# Designing an antibody against a Pseudomonas DUF3077 protein

The target is a DUF3077 domain-containing protein from Pseudomonas, and the binder is an antibody Fv. Every structure and binding outcome here is computed, not measured.

Target: MITVETQALLEKSLLRISDLLRCTAAVAYESGENRTGADRDLAFSAVHLLDVIKDEVNLSLSYVEPRLPASTQT

Starting design: VH: EVQLVESGGGLVQPGGSLRLSCAASGFSFRRYEMNWVRQAPGKGLEWVSYISEFSLLIYYADSVKGRFTISRDNAKNSLYLQMNSLRAEDTAVYYCARTYFLNLRGYLFAHWGQGTLVTVSS VL: DIQLTQSPSSLSASVGDRVTITCQASQDSISYLNWYQQKPGKAPKLLIYDASSLETGVPSRFSGSGSGTDFTFTISSLQPEDIATYYCQQTPYPLRTTFGGGTKVEIK

Folding the sequences together gives this model.
Amino acid sequence: MITVETQALLEKSLLRISDLLRCTAAVAYESGENRTGADRDLAFSAVHLLDVIKDEVNLSLSYVEPRLPASTQT
Amino acid sequence: EVQLVESGGGLVQPGGSLRLSCAASGFSFRRYEMNWVRQAPGKGLEWVSYISEFSLLIYYADSVKGRFTISRDNAKNSLYLQMNSLRAEDTAVYYCARTYFLNLRGYLFAHWGQGTLVTVSS
Amino acid sequence: DIQLTQSPSSLSASVGDRVTITCQASQDSISYLNWYQQKPGKAPKLLIYDASSLETGVPSRFSGSGSGTDFTFTISSLQPEDIATYYCQQTPYPLRTTFGGGTKVEIK
Repeated sequence: MITVETQALLEKSLLRISDLLRCTAAVAYESGENRTGADRDLAFSAVHLLDVIKDEVNLSLSYVEPRLPASTQT
Repeated sequence: EVQLVESGGGLVQPGGSLRLSCAASGFSFRRYEMNWVRQAPGKGLEWVSYISEFSLLIYYADSVKGRFTISRDNAKNSLYLQMNSLRAEDTAVYYCARTYFLNLRGYLFAHWGQGTLVTVSS
Repeated sequence: DIQLTQSPSSLSASVGDRVTITCQASQDSISYLNWYQQKPGKAPKLLIYDASSLETGVPSRFSGSGSGTDFTFTISSLQPEDIATYYCQQTPYPLRTTFGGGTKVEIK
């Protein structure tokens, strides 16, 4: 059974992983932009694979309830 | 329900500094990457800056790089733009925009604030 | 960065006319192309994402097409409420985005 505290830590970890995936995709894209032919195709394949990983992180986030501070509700 | 409210615009002399804020409400702010987009009077849209959820990835348009600093405070649900060494060409309405990702391959701005006007003139 | 050249910069058409706007990217990349409508004094509104997908609540008279470097936005039957400026946007990796110069649409 996952506590509210553990759920919040899991959400934070998943959001940090999402941010790191963004960073990694940026590096892979920059590498591919400066290349041609098969080297370019390989770099952009890495970007595609990072997209697939991001989809799995998003799925995991969909199982985790968002945590909102009381002072930000409208 | 989603609200983005920019503030901090005003009149400033060339070479001056100004700090814009964007207050977010009605959604889990820390789950979203954020952008600033500006529009000079009578002109088109110009992207200014991007910041990821935990500020690990930050990008600037070449026109503002080295002069502007984007930041966020997730505890305060706030996005900021520190603008230094302001020039006349920085005169614009500045919008904050919430990024919505379809995936890492593309994103869009479905939610925008109302904008805040920055005027840089002698 | 990718430059987007939008054509025409302005146009006038009659109610009921088919209106076509083009957006040309300076290079082919693994990016998305979106279309926004902006009315005076308002923030932009998303109409089309990923070249051809219609945003929820957007009338079906709006459509988009294209791939690679050449993209087209179409209003099949211009209505009076469609008076606005329209912008294309490209979102390449990494997350630096660019907008076209805009197309102002007016009624004759």

H: and L: mark the antibody's heavy and light chains, each numbered sequentially; unprefixed residues belong to the target.

The starting design sits against a helical surface. CDR-H1 arginines pair with E11, CDR-H2 gathers around D19, CDR-H3 reaches R22 and D51, and the light chain covers Y29 and its neighbours. Each variant modifies the baseline, the best design so far.

## 1. H:F54L

Problem: How does H:F54L alter the interaction?

Solution: The predicted interaction is enhanced, making this the baseline. In CDR-H2, leucine gives up phenylalanine's contact with K12 but still packs against L15 and R16 and keeps the backbone hydrogen bond to D19. The smaller side chain may fit this helix more comfortably.

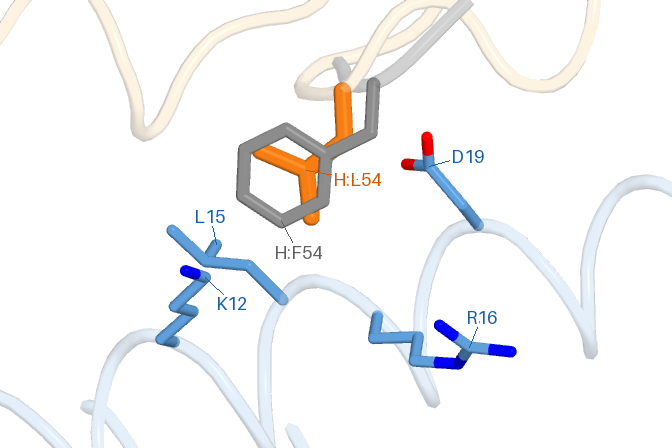
H:F54L beside K12, L15, R16 and D19, with the old side chain gray, the new one orange and target residues blue. Here and below, any dashes link polar atoms that lie close in one sampled model; the text follows the consensus of the predictions, so the two can differ.

## 2. H:S28T and H:E53N

Problem: What happens to binding with H:S28T and H:E53N?

Solution: Predicted binding improves, and both carry forward. H:T28 touches P66, as serine did. H:N53 gives up links to S18 and K54 for packing on L15 and a backbone hydrogen bond to D19. Removing a negative charge beside D19 plausibly helps, though neither substitution is tested alone.

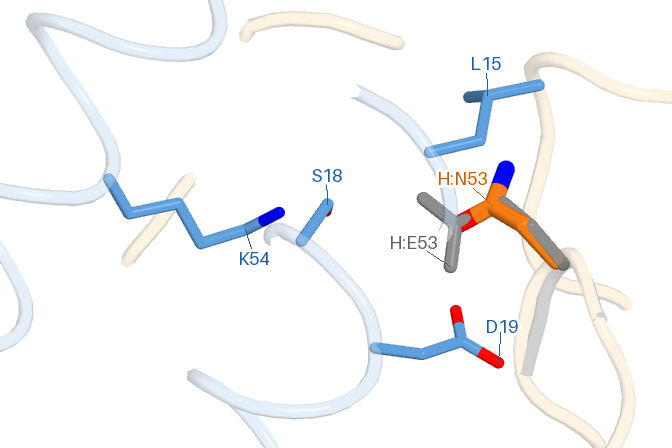
H:E53N with L15, S18, D19 and K54.

## 3. H:R31N

Problem: How does H:R31N affect recognition of the target?

Solution: Predicted recognition suffers badly. This CDR-H1 arginine forms a salt bridge with E11 and hydrogen bonds to the backbone of L61 and V64. Asparagine manages only a hydrogen bond to E65, apparently lacking the reach and charge to span these sites.

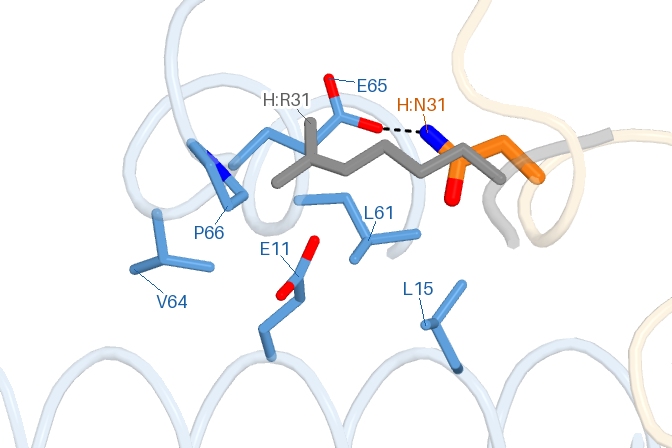
H:R31N with E11, L15, L61, V64, E65 and P66.

## 4. H:F101N

Problem: What does H:F101N do to the interaction?

Solution: It leaves the modelled interaction about the same, so the baseline stays. The CDR-H3 phenylalanine only grazes N58, while asparagine hydrogen bonds to R22. The ring seems dispensable here.

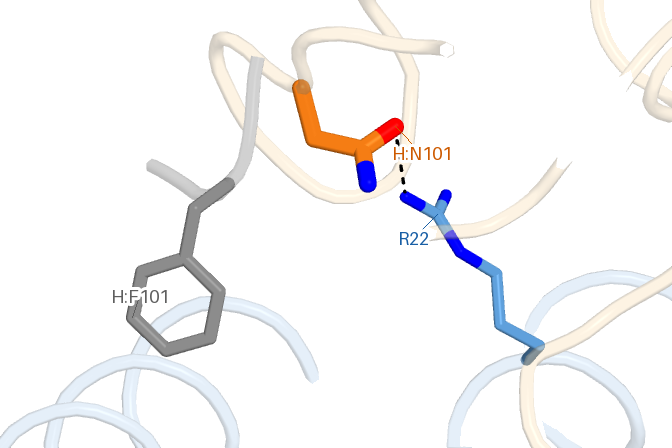
H:F101N near R22, with the old binder overlaid on the new pose.

## 5. H:N53F and H:L104D

Problem: What happens if we choose H:N53F and H:L104D?

Solution: Predicted binding is roughly unchanged, and neither is kept. H:F53 extends its packing to S18 and D19, while H:D104 loses leucine's contacts with R22 and K54 and hardly reaches D55. A gain and a loss may cancel.

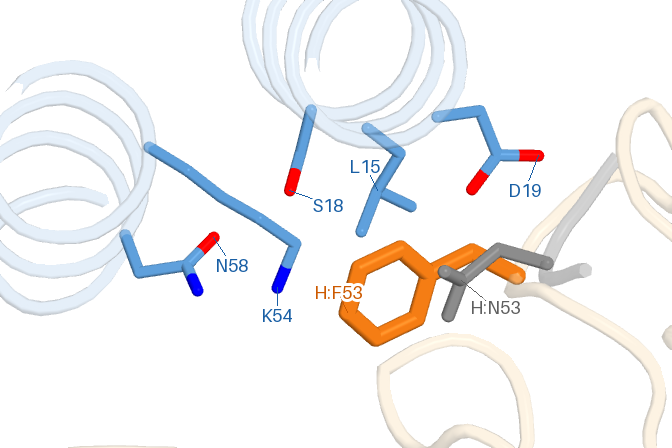
H:N53F with L15, S18, D19, K54 and N58.

## 6. L:P92F and L:L95W

Problem: How do L:P92F and L:L95W affect recognition?

Solution: Predicted recognition improves, and both join the baseline. In CDR-L3, L:F92 packs against Y29, where proline made no lasting contact. L:W95 retains leucine's contact with R22 and adds A26. The broad rings probably cover the helix better, although their contributions cannot be separated.

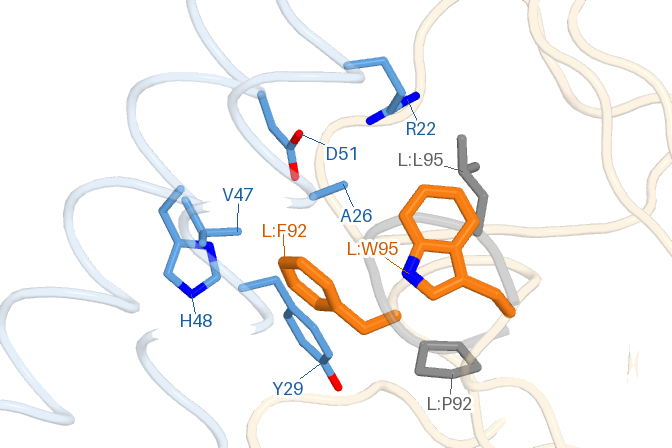
L:L95W and L:P92F with R22, A26, Y29, V47, H48 and D51.

## 7. H:T99N

Problem: How does H:T99N alter the interaction?

Solution: The predicted interaction is essentially unaltered, and threonine stays. Neither residue at this CDR-H3 position holds a target contact. The salt bridge from H:E33 to K54 disappears at no evident cost.

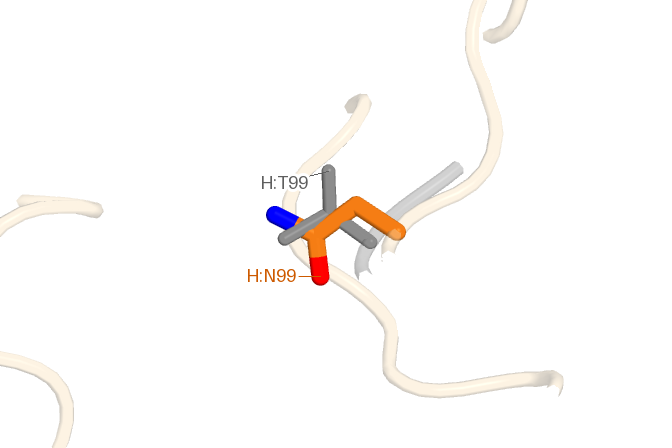
H:T99N, with no target residue close enough to draw.

## 8. H:N53Y and L:Y93K

Problem: What happens to binding with H:N53Y and L:Y93K?

Solution: Predicted binding gets much weaker, and the pose shifts. H:Y53 adds packing and a hydrogen bond to K54. L:K93 gains salt bridges with E30 and E33 but loses tyrosine's packing on V47 and D51. Phenylalanine was tolerated at H:53 in variant 5, which casts suspicion on the lysine without isolating it.

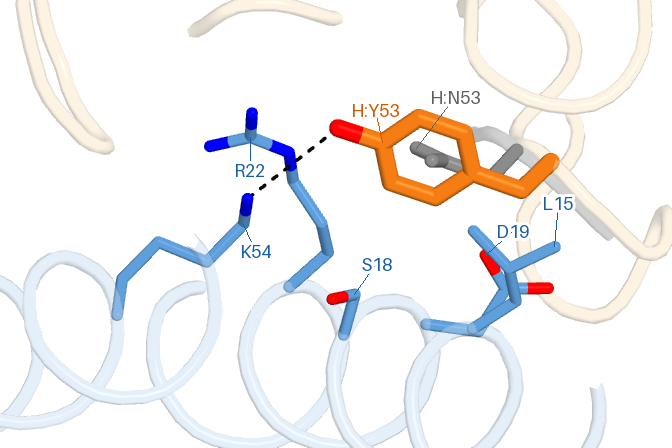
H:N53Y with L15, S18, D19, R22 and K54.

## 9. L:W95P

Problem: What is the effect of L:W95P on recognition?

Solution: Recognition is predicted to suffer. Proline loses tryptophan's packing against R22 and A26, and the antibody shifts. Lost bulk is a likely cause, though proline also constrains the loop's backbone.

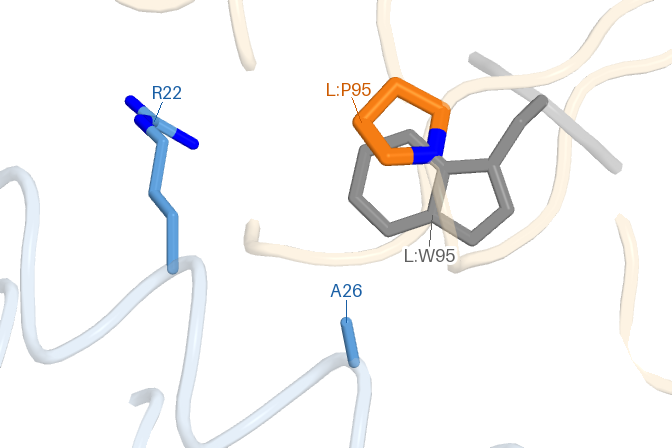
L:W95P with R22 and A26.

## 10. H:R30K and H:S52Y

Problem: How do H:R30K and H:S52Y change the interaction?

Solution: The predicted interaction is greatly diminished. H:K30 keeps the E11 salt bridge but loses arginine's packing on E11 and L15. H:Y52 touches S18, D19 and R22 but sacrifices serine's hydrogen bond to D19, perhaps crowding that site. Either could be responsible.

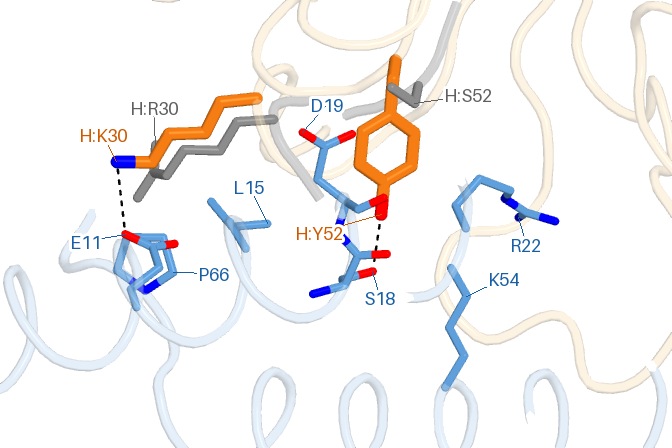
H:R30K and H:S52Y with E11, L15, S18, D19, R22, K54 and P66.

## 11. H:L56G and H:N103L

Problem: What happens if we try H:L56G and H:N103L?

Solution: Predicted binding hardly changes, so the baseline stands. H:G56 loses packing on D19 and L20 but preserves the backbone hydrogen bond to D19. H:L103 exchanges a backbone hydrogen bond to D55 for packing on D51, V52 and D55, possibly compensating.

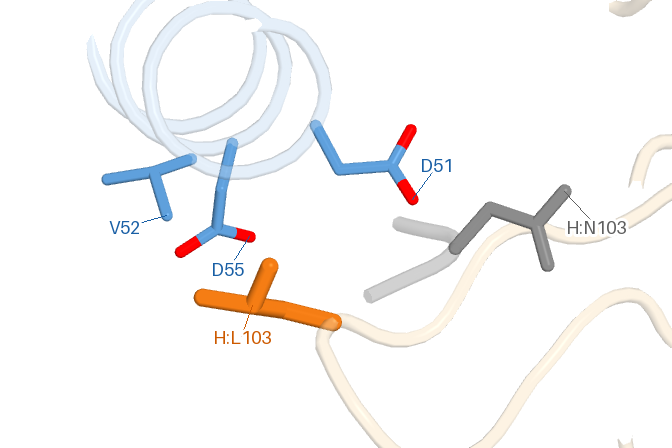
H:N103L with D51, V52 and D55, the old binder overlaid on the new pose.

## 12. H:A110D

Problem: How does H:A110D affect recognition?

Solution: Predicted recognition declines. Neither residue has a steady target contact, so direct contacts cannot explain this. The pose shifts and H:F101 loses its backbone hydrogen bond to N58, suggesting that the new charge disturbs CDR-H3.

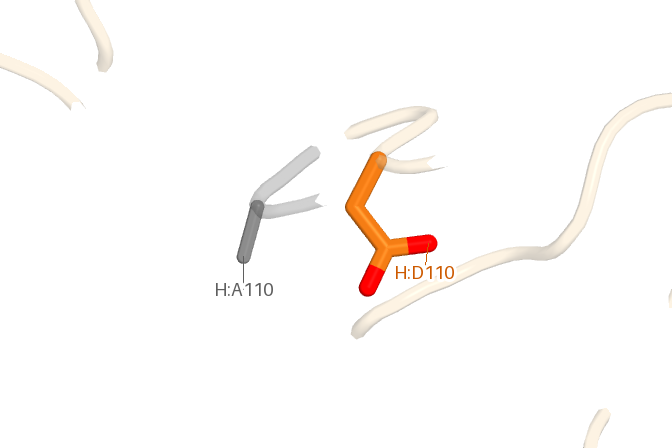
H:A110D, with no target residue within drawing range.

## 13. L:S52T

Problem: How does L:S52T alter the interaction?

Solution: The computed interaction stays about the same, and serine remains. This conservative CDR-L2 substitution makes no persistent target contact before or after.

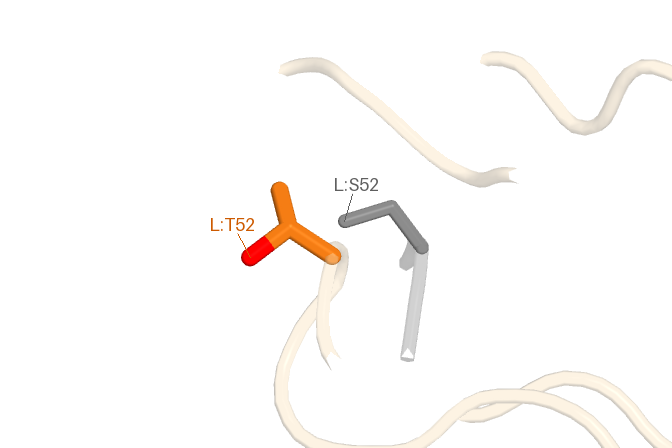
L:S52T, with no target residue near enough to show.

## 14. H:T28S and L:W95V

Problem: What happens to binding with H:T28S and L:W95V?

Solution: It is predicted to weaken, and the pose shifts. H:S28 only brushes E11 and P66, while L:V95 loses A26 and scarcely reaches R22. This echoes variant 9 in favoring bulk at L:95, though H:T28S may contribute.

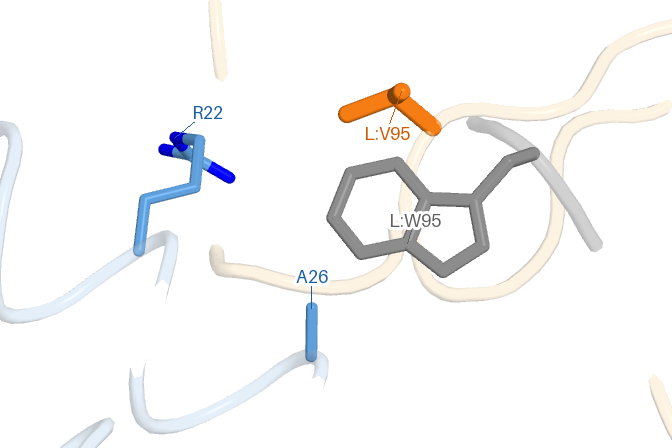
L:W95V with R22 and A26.

## 15. H:L57N

Problem: What does H:L57N do to recognition?

Solution: Modelled recognition suffers sharply. This CDR-H2 leucine lies against R22, C23 and A26. Asparagine keeps R22 and hydrogen bonds to the D19 backbone but abandons C23 and A26, a patch that seems to need a nonpolar partner.

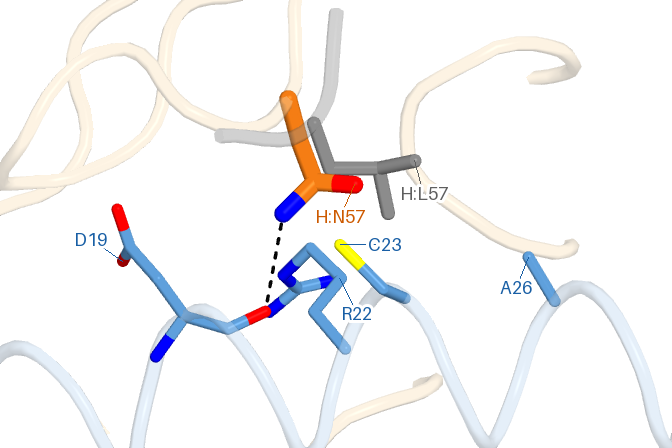
H:L57N with D19, R22, C23 and A26.

## 16. H:S55M and H:L56P

Problem: How do H:S55M and H:L56P alter the interaction?

Solution: The predicted interaction is severely diminished, and the pose shifts. H:M55 keeps its backbone hydrogen bond to D19 and adds packing on D19 and L20, but H:P56 loses all steady contact. Unlike glycine in variant 11, proline has no backbone NH to offer D19. That is a plausible cause, though methionine is not cleared.

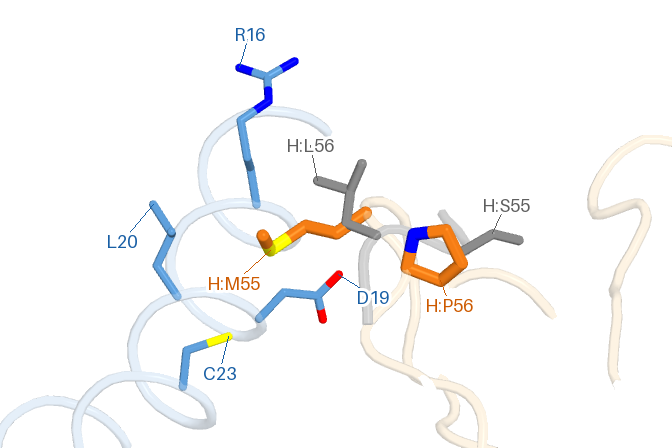
H:S55M and H:L56P with R16, D19, L20 and C23, the old binder overlaid on the new pose.

## What this target wants

The best design is variant 6, carrying H:S28T, H:E53N, H:F54L, L:P92F and L:L95W. It is predicted to bind far better than the start, with a confidently modelled interface.

Final design: VH: EVQLVESGGGLVQPGGSLRLSCAASGFTFRRYEMNWVRQAPGKGLEWVSYISNLSLLIYYADSVKGRFTISRDNAKNSLYLQMNSLRAEDTAVYYCARTYFLNLRGYLFAHWGQGTLVTVSS VL: DIQLTQSPSSLSASVGDRVTITCQASQDSISYLNWYQQKPGKAPKLLIYDASSLETGVPSRFSGSGSGTDFTFTISSLQPEDIATYYCQQTFYPWRTTFGGGTKVEIK

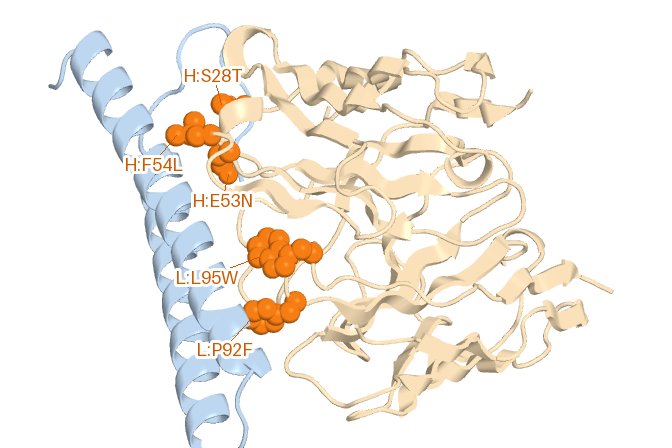
The final complex, with the target pale blue, the binder pale orange and side chains that differ from the start as orange spheres.

The predictions favor arginine at H:31 to link E11 with the backbone of L61 and V64 and, less certainly, arginine at H:30. Around D19, they favor serine at H:52, a neutral residue at H:53, and a backbone free to donate hydrogen bonds through H:56. Leucine suits H:54 against L15 and R16, and H:57 against C23 and A26.

On the light chain, the favored design uses aromatics: L:F92 on Y29, L:Y93 on Y29 and V47, and L:W95 on R22 and A26. The CDR-H3 side chains near D55 and N58 appear more forgiving.

The predictions argue against asparagine at H:31 or H:57, small residues at L:95 and aspartate at H:110. From paired substitutions only, they also caution against proline at H:56, bulk at H:52 and lysine at L:93. New polar contacts do not appear to repay the loss of well-placed packing.